User: The target is a DRBM domain-containing protein from Acidobacteriota.
Target sequence: MKPVDYSLERRELAGWPVTIETYKLDEVYHCTIANVDPGARIARADGATREEAEQQAIAKATRYLQQTRRFSTR
Starting binder, the first reference: EFVFSGLSEEEKKFLRELADKLETLYERLKKKGSPREIIRVLIKEVRYEAKKEGFSEDFEDWLSLQIIYGLMKGISIEEVIEYIIEENEQ

Co-folded model of the target and the binder:
């Protein structure tokens, strides 16, 4: 099967630049969020719609990024 | 809090063993590559070990991000792992 309805955009989450990649494969939307540097995956989610997949992935990524704040205190 | 406030004894044991493996790997790599390349190799090892032990993809993503961010801030792997474990023991 080939992915369709592909998108890739850059956004800022919790103060960090990220990429949000979304596509449809086998009737399921897949969303992957990665940091721009070093380019590693932060979170992903699937959904029946683009909005579901993106909202879930963004929520996870935001939580994980916020939890890394402990390393920047002092 | 949902991610790390529920760390099981199995997860804690895995994290302690992982820290040892990653420190060993880091010592071998630091002479050979750029900091960014080293981080990428370490994260591949983190994901491999977590997947082998049967942990969820969410656990992989969360853990790898904590390690990336800690390393980018100059915090050692053992310090990142210890902090995660200690925070979840309270």
């Amino acid at each position: 099967m080939k992915p369709v309805d592909y998108s890739l955009e850059r956004r800022e989450l919790a103060g960090w630049p990220v990429t949000i990649e979304t596509y449809k494969l086998d009737e399921v939307y897949h969303c992957t969020i990665a940091n721009v540097d070093p380019g590693a995956r932060i979170a992903r989610a699937d959904g029946a719609t683009r909005e579901e997949a993106e909202q879930q992935a963004i929520a996870k990524a935001t939580r994980y990024l916020q939890q890394t704040r402990r390393f920047s205190t002092r | 809090e949902f991610v790390f406030s529920g760390l099981s004894e199995e997860e804690k044991k895995f994290l302690r063993e992982l820290a040892d493996k990653l420190e060993t790997l880091y010592e071998r790599l630091k002479k050979k590559g750029s900091p960014r390349e080293i981080i990428r190799v370490l994260i591949k090892e983190v994901r491999y070990e977590a997947k082998k032990e049967g942990f969820s993809e969410d656990f992989e993503d969360w853990l790898s991000l904590q390690i990336i961010y800690g390393l980018m801030k100059g915090i050692s792997i053992e310090e990142v792992i210890e902090y995660i474990i200690e925070e979840n023991e309270q």
The structures and the binding effects discussed here are all computed by a model, not measured in the lab. Classify the effect of D61→F, in the binder's helix 3, on predicted binding: increased, decreased or unchanged?

Model: Decreased, by prediction. In the reference, the binder's D61 forms a salt bridge with the target's R41 and packs on I42 and A43. F61 touches more of the target, adding R44 and Y64, but it has no charge to offer R41, and neighboring E57 also loses its salt bridge with R41. The likely reason is that an acid suits this arginine-bearing strand better than an aromatic ring does. The starting design remains the reference.

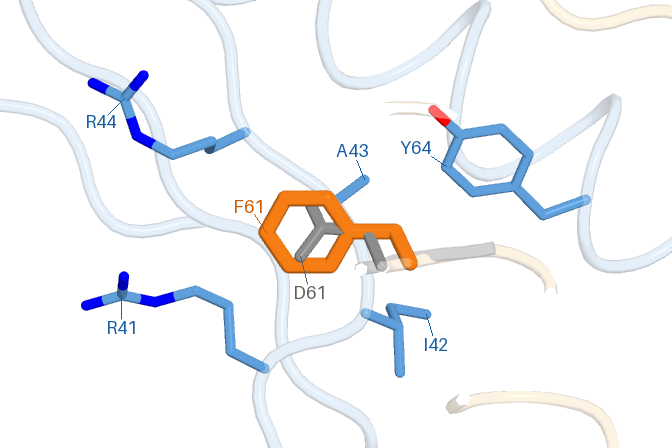
D61→F beside target residues R41, I42, A43, R44 and Y64, with the old side chain in gray, the new one in orange and the target in blue. The close-ups each come from a single predicted structure, whose polar contacts are dashed; only those that persist from model to model count as bonds in the text.

User: Next is Y83→I in helix 4. Gain, loss or no change?

Model: A gain is predicted. Y83 lies against the target's R70 and F71, and I83 lies against the same two residues. The only new contact is remote: the binder's F2 now packs on Y64. An aliphatic side chain evidently serves here, but the contacts don't explain why it scores as an improvement. Y83→I is carried into the reference.

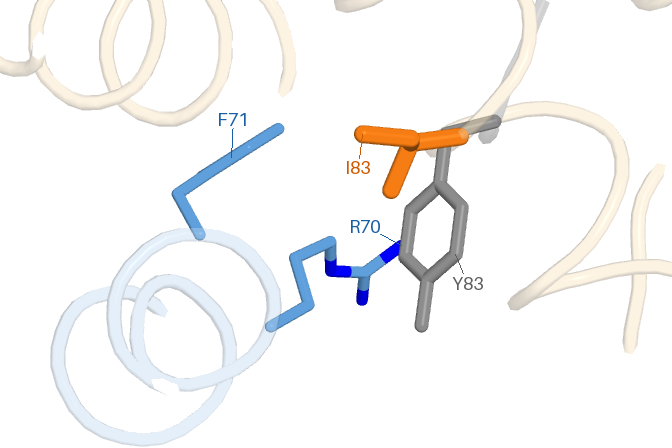
Y83→I beside target residues R70 and F71.

User: On that new reference, take R47→K in helix 2. Is predicted binding diminished?

Model: Yes, diminished. R47 hydrogen-bonds to the backbone of the target's R41, even though its positive charge sits close to that arginine's own. K47 loses the hydrogen bond and keeps the unfavorable charge, which probably accounts for the drop. A few contacts elsewhere go too, including F2 on Y64. The reference is unchanged.

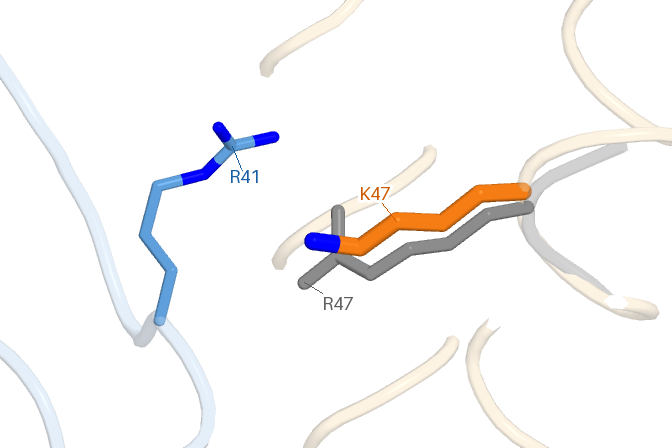
R47→K beside target residue R41.

User: Would R47→Q, at the same position, make the binder better?

Model: Probably, yes, and by a large margin in the prediction. Q47 also gives up the hydrogen bond and only grazes the target's A40 and R41. Unlike lysine, though, it is neutral, so the likely benefit is relief from like charges meeting at R41. That relief is partial, since the binder's K51 now comes near R41, and E57 loses its salt bridge there. F4 regains packing on Q67, and I39 packs on P38. R47→Q joins Y83→I in the reference.

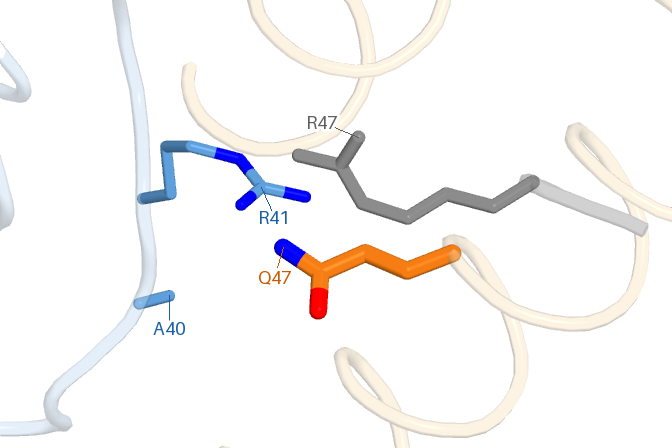
R47→Q beside target residues A40 and R41.

User: Classify W62→F, in helix 3: increased, decreased or unchanged binding?

Model: Unchanged, as predicted. W62 packs on the target's Y64 and hydrogen-bonds to Q67. F62 cannot make that hydrogen bond, but it packs on both residues. Keeping an aromatic ring against Y64 may be what preserves the interface. The reference stays as it was.

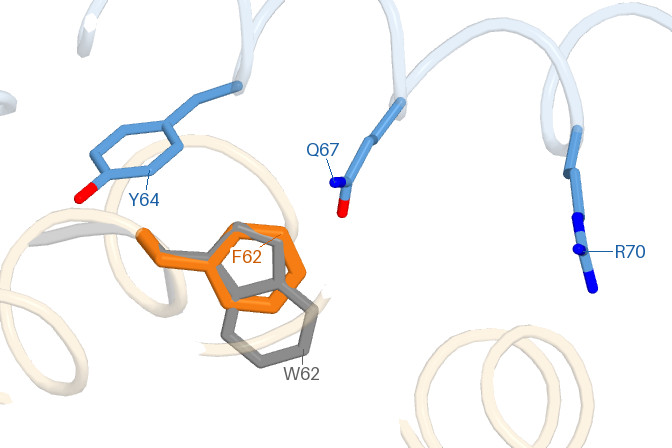
W62→F beside target residues Y64, Q67 and R70.

User: Now a triple mutant: R36→Y in helix 2, with W62→R and G70→V in helix 3. Gain, loss or no change?

Model: A large loss is predicted. In the reference, R36 packs on the target's D37 and forms a salt bridge with it, W62 holds Y64 and Q67, and G70 just brushes F71. For the mutant, the model cannot place the binder dependably, so there are no new contacts to interpret. Losing the charge pair at D37 and putting a positive charge at 62 could both hurt, but the three replacements cannot be separated. The reference stands.

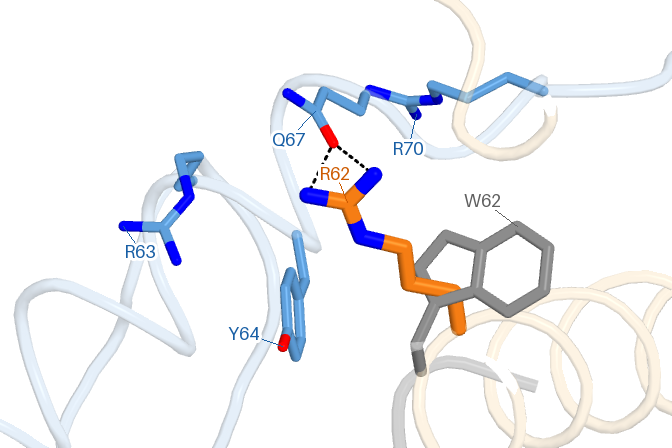
W62→R, from the triple mutant, beside target residues R63, Y64, Q67 and R70.

User: F4→Y, in the loop near the binder's start: is predicted binding diminished?

Model: No, it is undiminished. F4 packs on the target's R63 and Q67, while Y4 has no lasting contact with the target. That the prediction holds steady suggests this loop contact contributes little. The replacement is not carried forward.

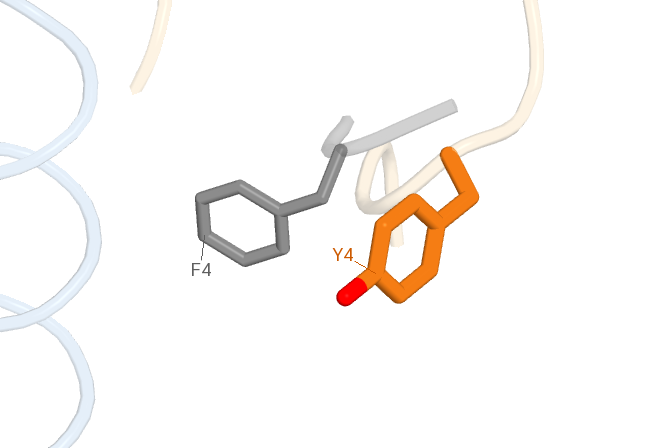
F4→Y, with the old binder laid onto the new pose; no target residue is close enough to be drawn.

User: Would Q66→V and G70→F in helix 3, together with E87→M in helix 4, make the binder better?

Model: Probably not; the mutant looks unchanged. Q66 hydrogen-bonds to the backbone of the target's Y64 and packs on F71, but V66 only skims T68. F70 gains packing on T68 and S72. E87 packs on R70, whereas M87 packs on Q67 and F71. Meanwhile the binder's Y69, I75 and V80 all let go of F71. New nonpolar contacts may be offsetting lost ones, though the trio hides what each replacement does. The reference is kept.

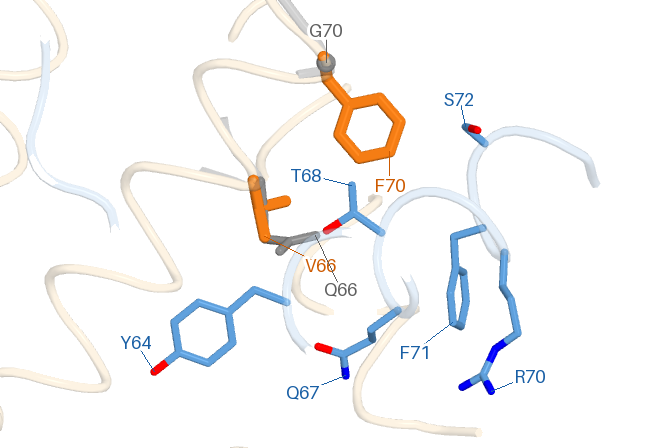
Q66→V and G70→F beside target residues Y64, Q67, T68, R70, F71 and S72.

User: Classify the effect of L65→A, Y69→M and K73→Q, all in helix 3.

Model: Increased, according to the prediction. L65 packs on the target's W16, I42, Y64 and L65; A65 keeps only I42. Y69 touches W16, T68 and F71, while M69 keeps W16 and F71 and adds the target's L65. K73 has no steady contact, but Q73 hydrogen-bonds to the backbone of F71. Nearby, W62 now packs on Q67 and M72 on W16. Less bulk at 65 may let neighboring side chains settle better, but no single replacement can claim the gain. All three enter the reference, alongside Y83→I and R47→Q.

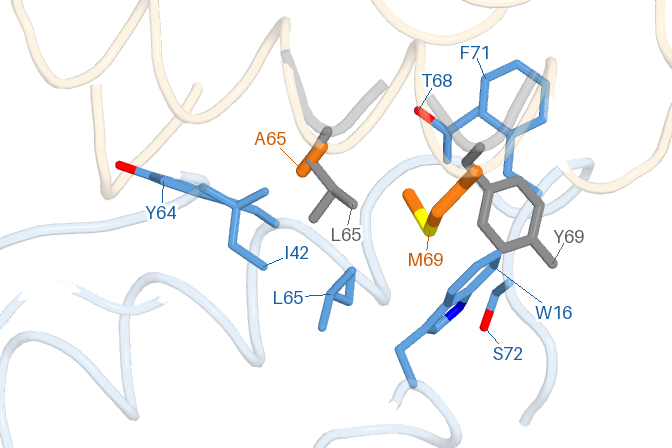
Y69→M and L65→A beside target residues W16, I42, Y64, L65, T68, F71 and S72.

User: On this updated reference, I39→D in helix 2: gain, loss or no change?

Model: A loss is predicted. I39 packs on the target's P38, and D39 finds no steady contact. R40 picks up a salt bridge with D37, and I68 packs on P38 and A40, yet that doesn't make up the difference. A charged side chain is probably a poor match for a nonpolar proline. The reference stays the same.

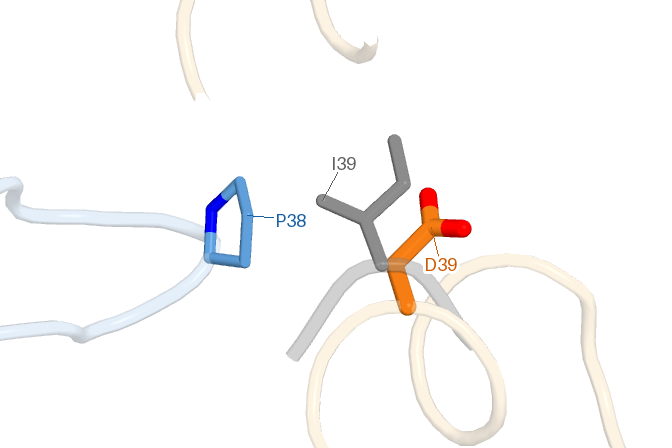
I39→D beside target residue P38.

User: I75→M, in the loop between helices 3 and 4: is predicted binding diminished?

Model: No, it holds level. Both I75 and M75 pack on the target's F71, and one nonpolar side chain seems able to stand in for the other. N88 loses a hydrogen bond to T68 without visible cost. The reference keeps I75.

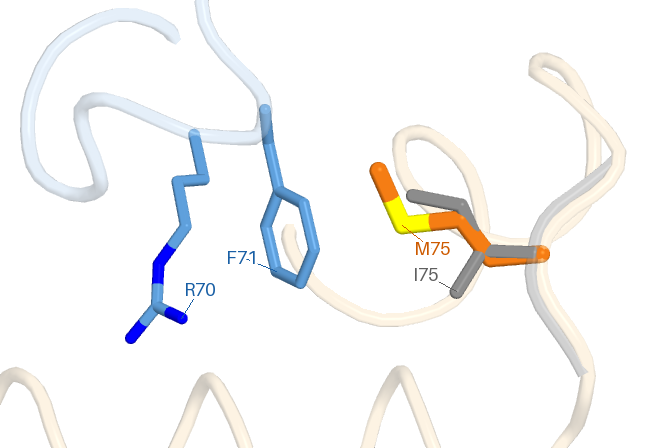
I75→M beside target residues R70 and F71.

User: Would I39→E, W62→R and E87→Q together make the binder better?

Model: Probably not; the mutant looks far worse. In the reference, I39 packs on the target's P38, W62 packs on Y64 and Q67 and hydrogen-bonds to Q67, and E87 packs on T68, R69 and R70 while hydrogen-bonding to the backbone of the two arginines. With all three replaced, the model finds no trustworthy pose. An acid at 39 fits the earlier loss with I39→D, but the shares of the three remain unknown. The reference is retained.

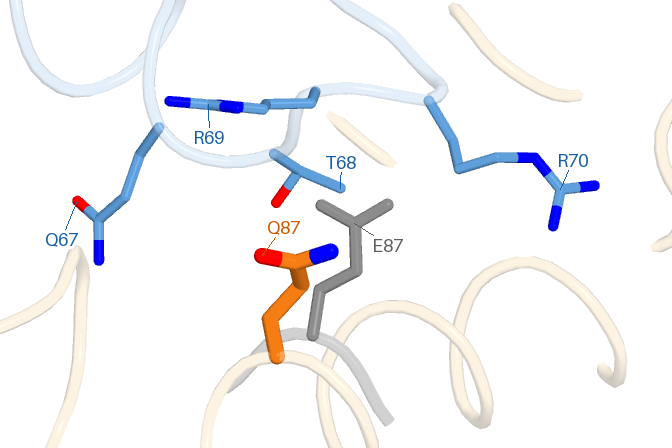
E87→Q laid onto the earlier design's pose, beside target residues Q67, T68, R69 and R70.

User: Classify S5→D, in the loop near the binder's start.

Model: Unchanged, by prediction. Neither S5 nor D5 makes steady contact with the target, so a new charge here probably has nothing to act on. The reference keeps S5.

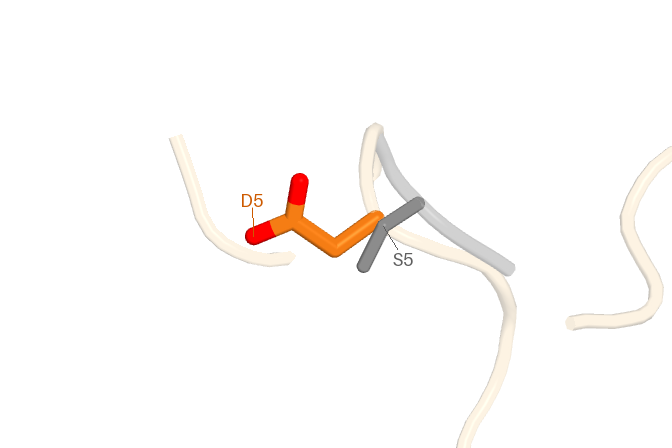
S5→D, with no target residue close enough to be drawn.

User: R40→Y in helix 2: gain, loss or no change?

Model: No change is predicted. R40 packs on the target's P38, and so does Y40. An aromatic ring can rest on proline, so the contact probably survives without arginine's charge. The reference keeps R40.

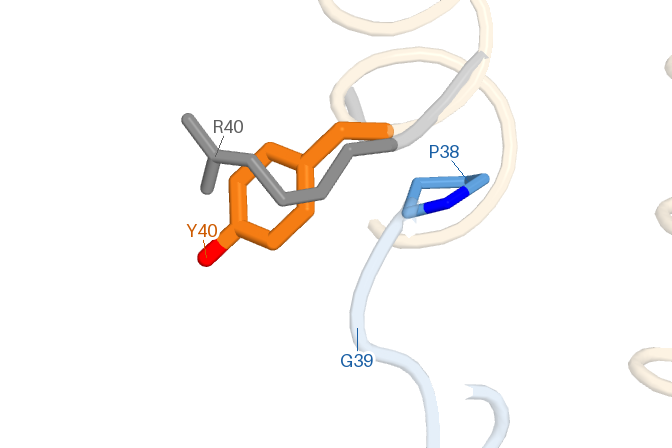
R40→Y beside target residues P38 and G39.

User: Take W62→V with I83→Q and E87→T. Is predicted binding diminished?

Model: Yes, diminished. V62 still packs on the target's Y64 but loses Q67. Q83 keeps F71 and loses R70. T87 drops every contact E87 had with T68, R69 and R70. Smaller or uncharged side chains may simply hold less of this surface, though the trio can't be split. The reference is unaltered.

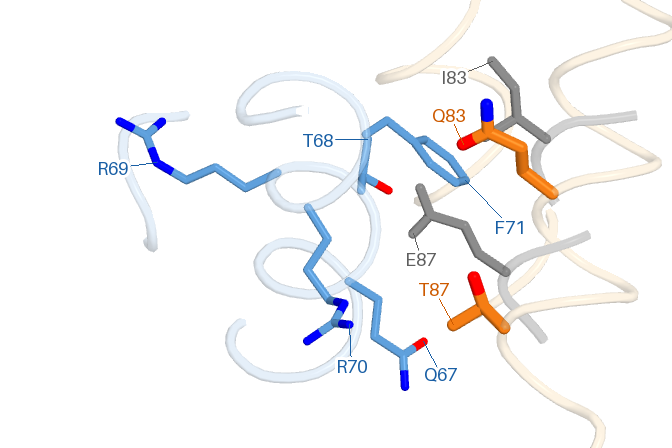
E87→T and I83→Q beside target residues Q67, T68, R69, R70 and F71.

User: Would D58→Q and A65→S in helix 3, plus E79→D in helix 4, make the binder better?

Model: Probably not; it looks far worse. D58 has a salt bridge with the target's K60, while Q58 merely grazes K60, R63 and Y64. S65 keeps A65's packing on I42 and adds Y64. E79 has a salt bridge with R70, but D79 has no steady contact, perhaps because its side chain is shorter. Losing two charge pairs is a plausible cause, not an isolated one. The reference stays put.

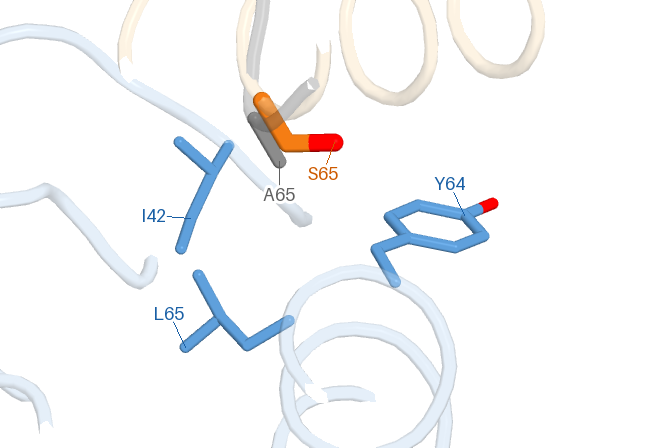
A65→S beside target residues I42, Y64 and L65.

User: Classify F4→P, back in the first loop.

Model: Unchanged, in the prediction. F4 and P4 both pack on the target's Q67. As with F4→Y, the aromatic ring seems dispensable here. The reference keeps F4.

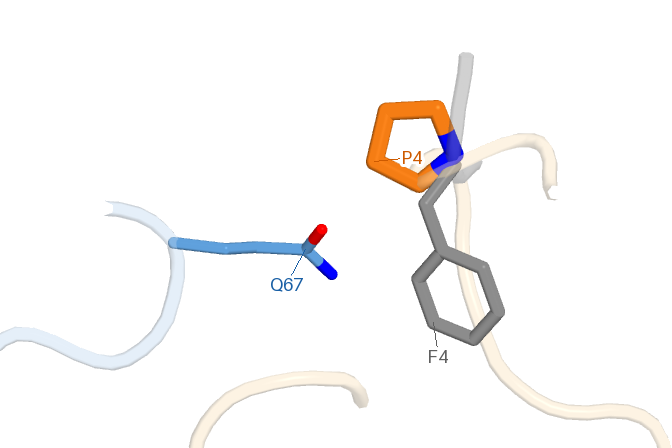
F4→P beside target residue Q67.

User: And R40→A: gain, loss or no change?

Model: No change is predicted. A40 only just reaches the target's P38, and R36 stops packing on D37, yet the result holds. With tyrosine tolerated too, position 40 seems to ask little of its side chain. R40 stays.

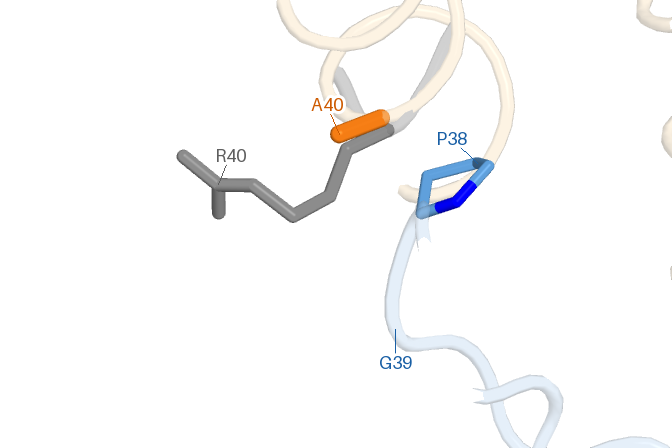
R40→A beside target residues P38 and G39.

User: Which design is the overall best?

Model: It is the reference carrying Y83→I, R47→Q, L65→A, Y69→M and K73→Q, predicted to bind far better than the start.
Final sequence: EFVFSGLSEEEKKFLRELADKLETLYERLKKKGSPREIIRVLIKEVQYEAKKEGFSEDFEDWLSAQIIMGLMQGISIEEVIEIIIEENEQ

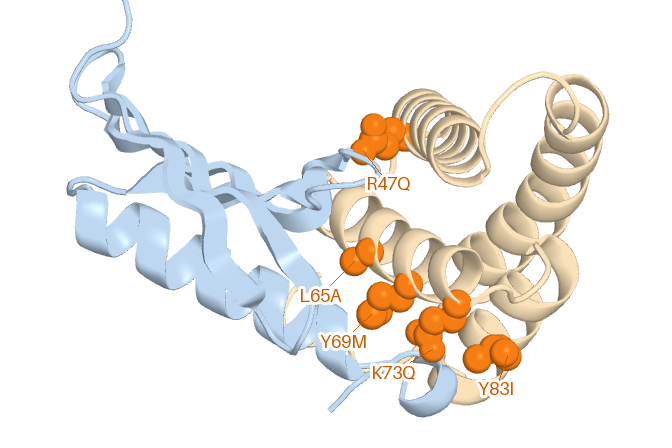
The whole final complex, with the target in pale blue, the binder in pale orange and the side chains that differ from the start as orange spheres.

User: So what does this target want from a binder?

Model: The predictions favor acids facing its basic residues. D61 pairs with R41 and R44, and replacing it with phenylalanine is predicted to hurt. D58 pairs with K60, and E79 with R70; both look worth keeping, though they were only changed together. E87 holds T68, R69 and R70, but it too was replaced only in groups, with mixed results.

Near R41, avoid extra positive charge: at position 47, neutral glutamine is predicted to beat both arginine and lysine. At P38, position 39 favors a nonpolar side chain such as isoleucine over aspartate.

Around Y64 and F71, nonpolar side chains do well. Position 62 accepts tryptophan or phenylalanine; arginine and valine appeared only in losing groups, so the case against them is suggestive. Position 83 favors isoleucine over tyrosine, and 75 takes isoleucine or methionine. A65, M69 and Q73 work as a set whose individual merits are unknown.

Positions 4, 5 and 40 tolerated every replacement tried, so they are better places to adjust other properties than to seek tighter predicted binding.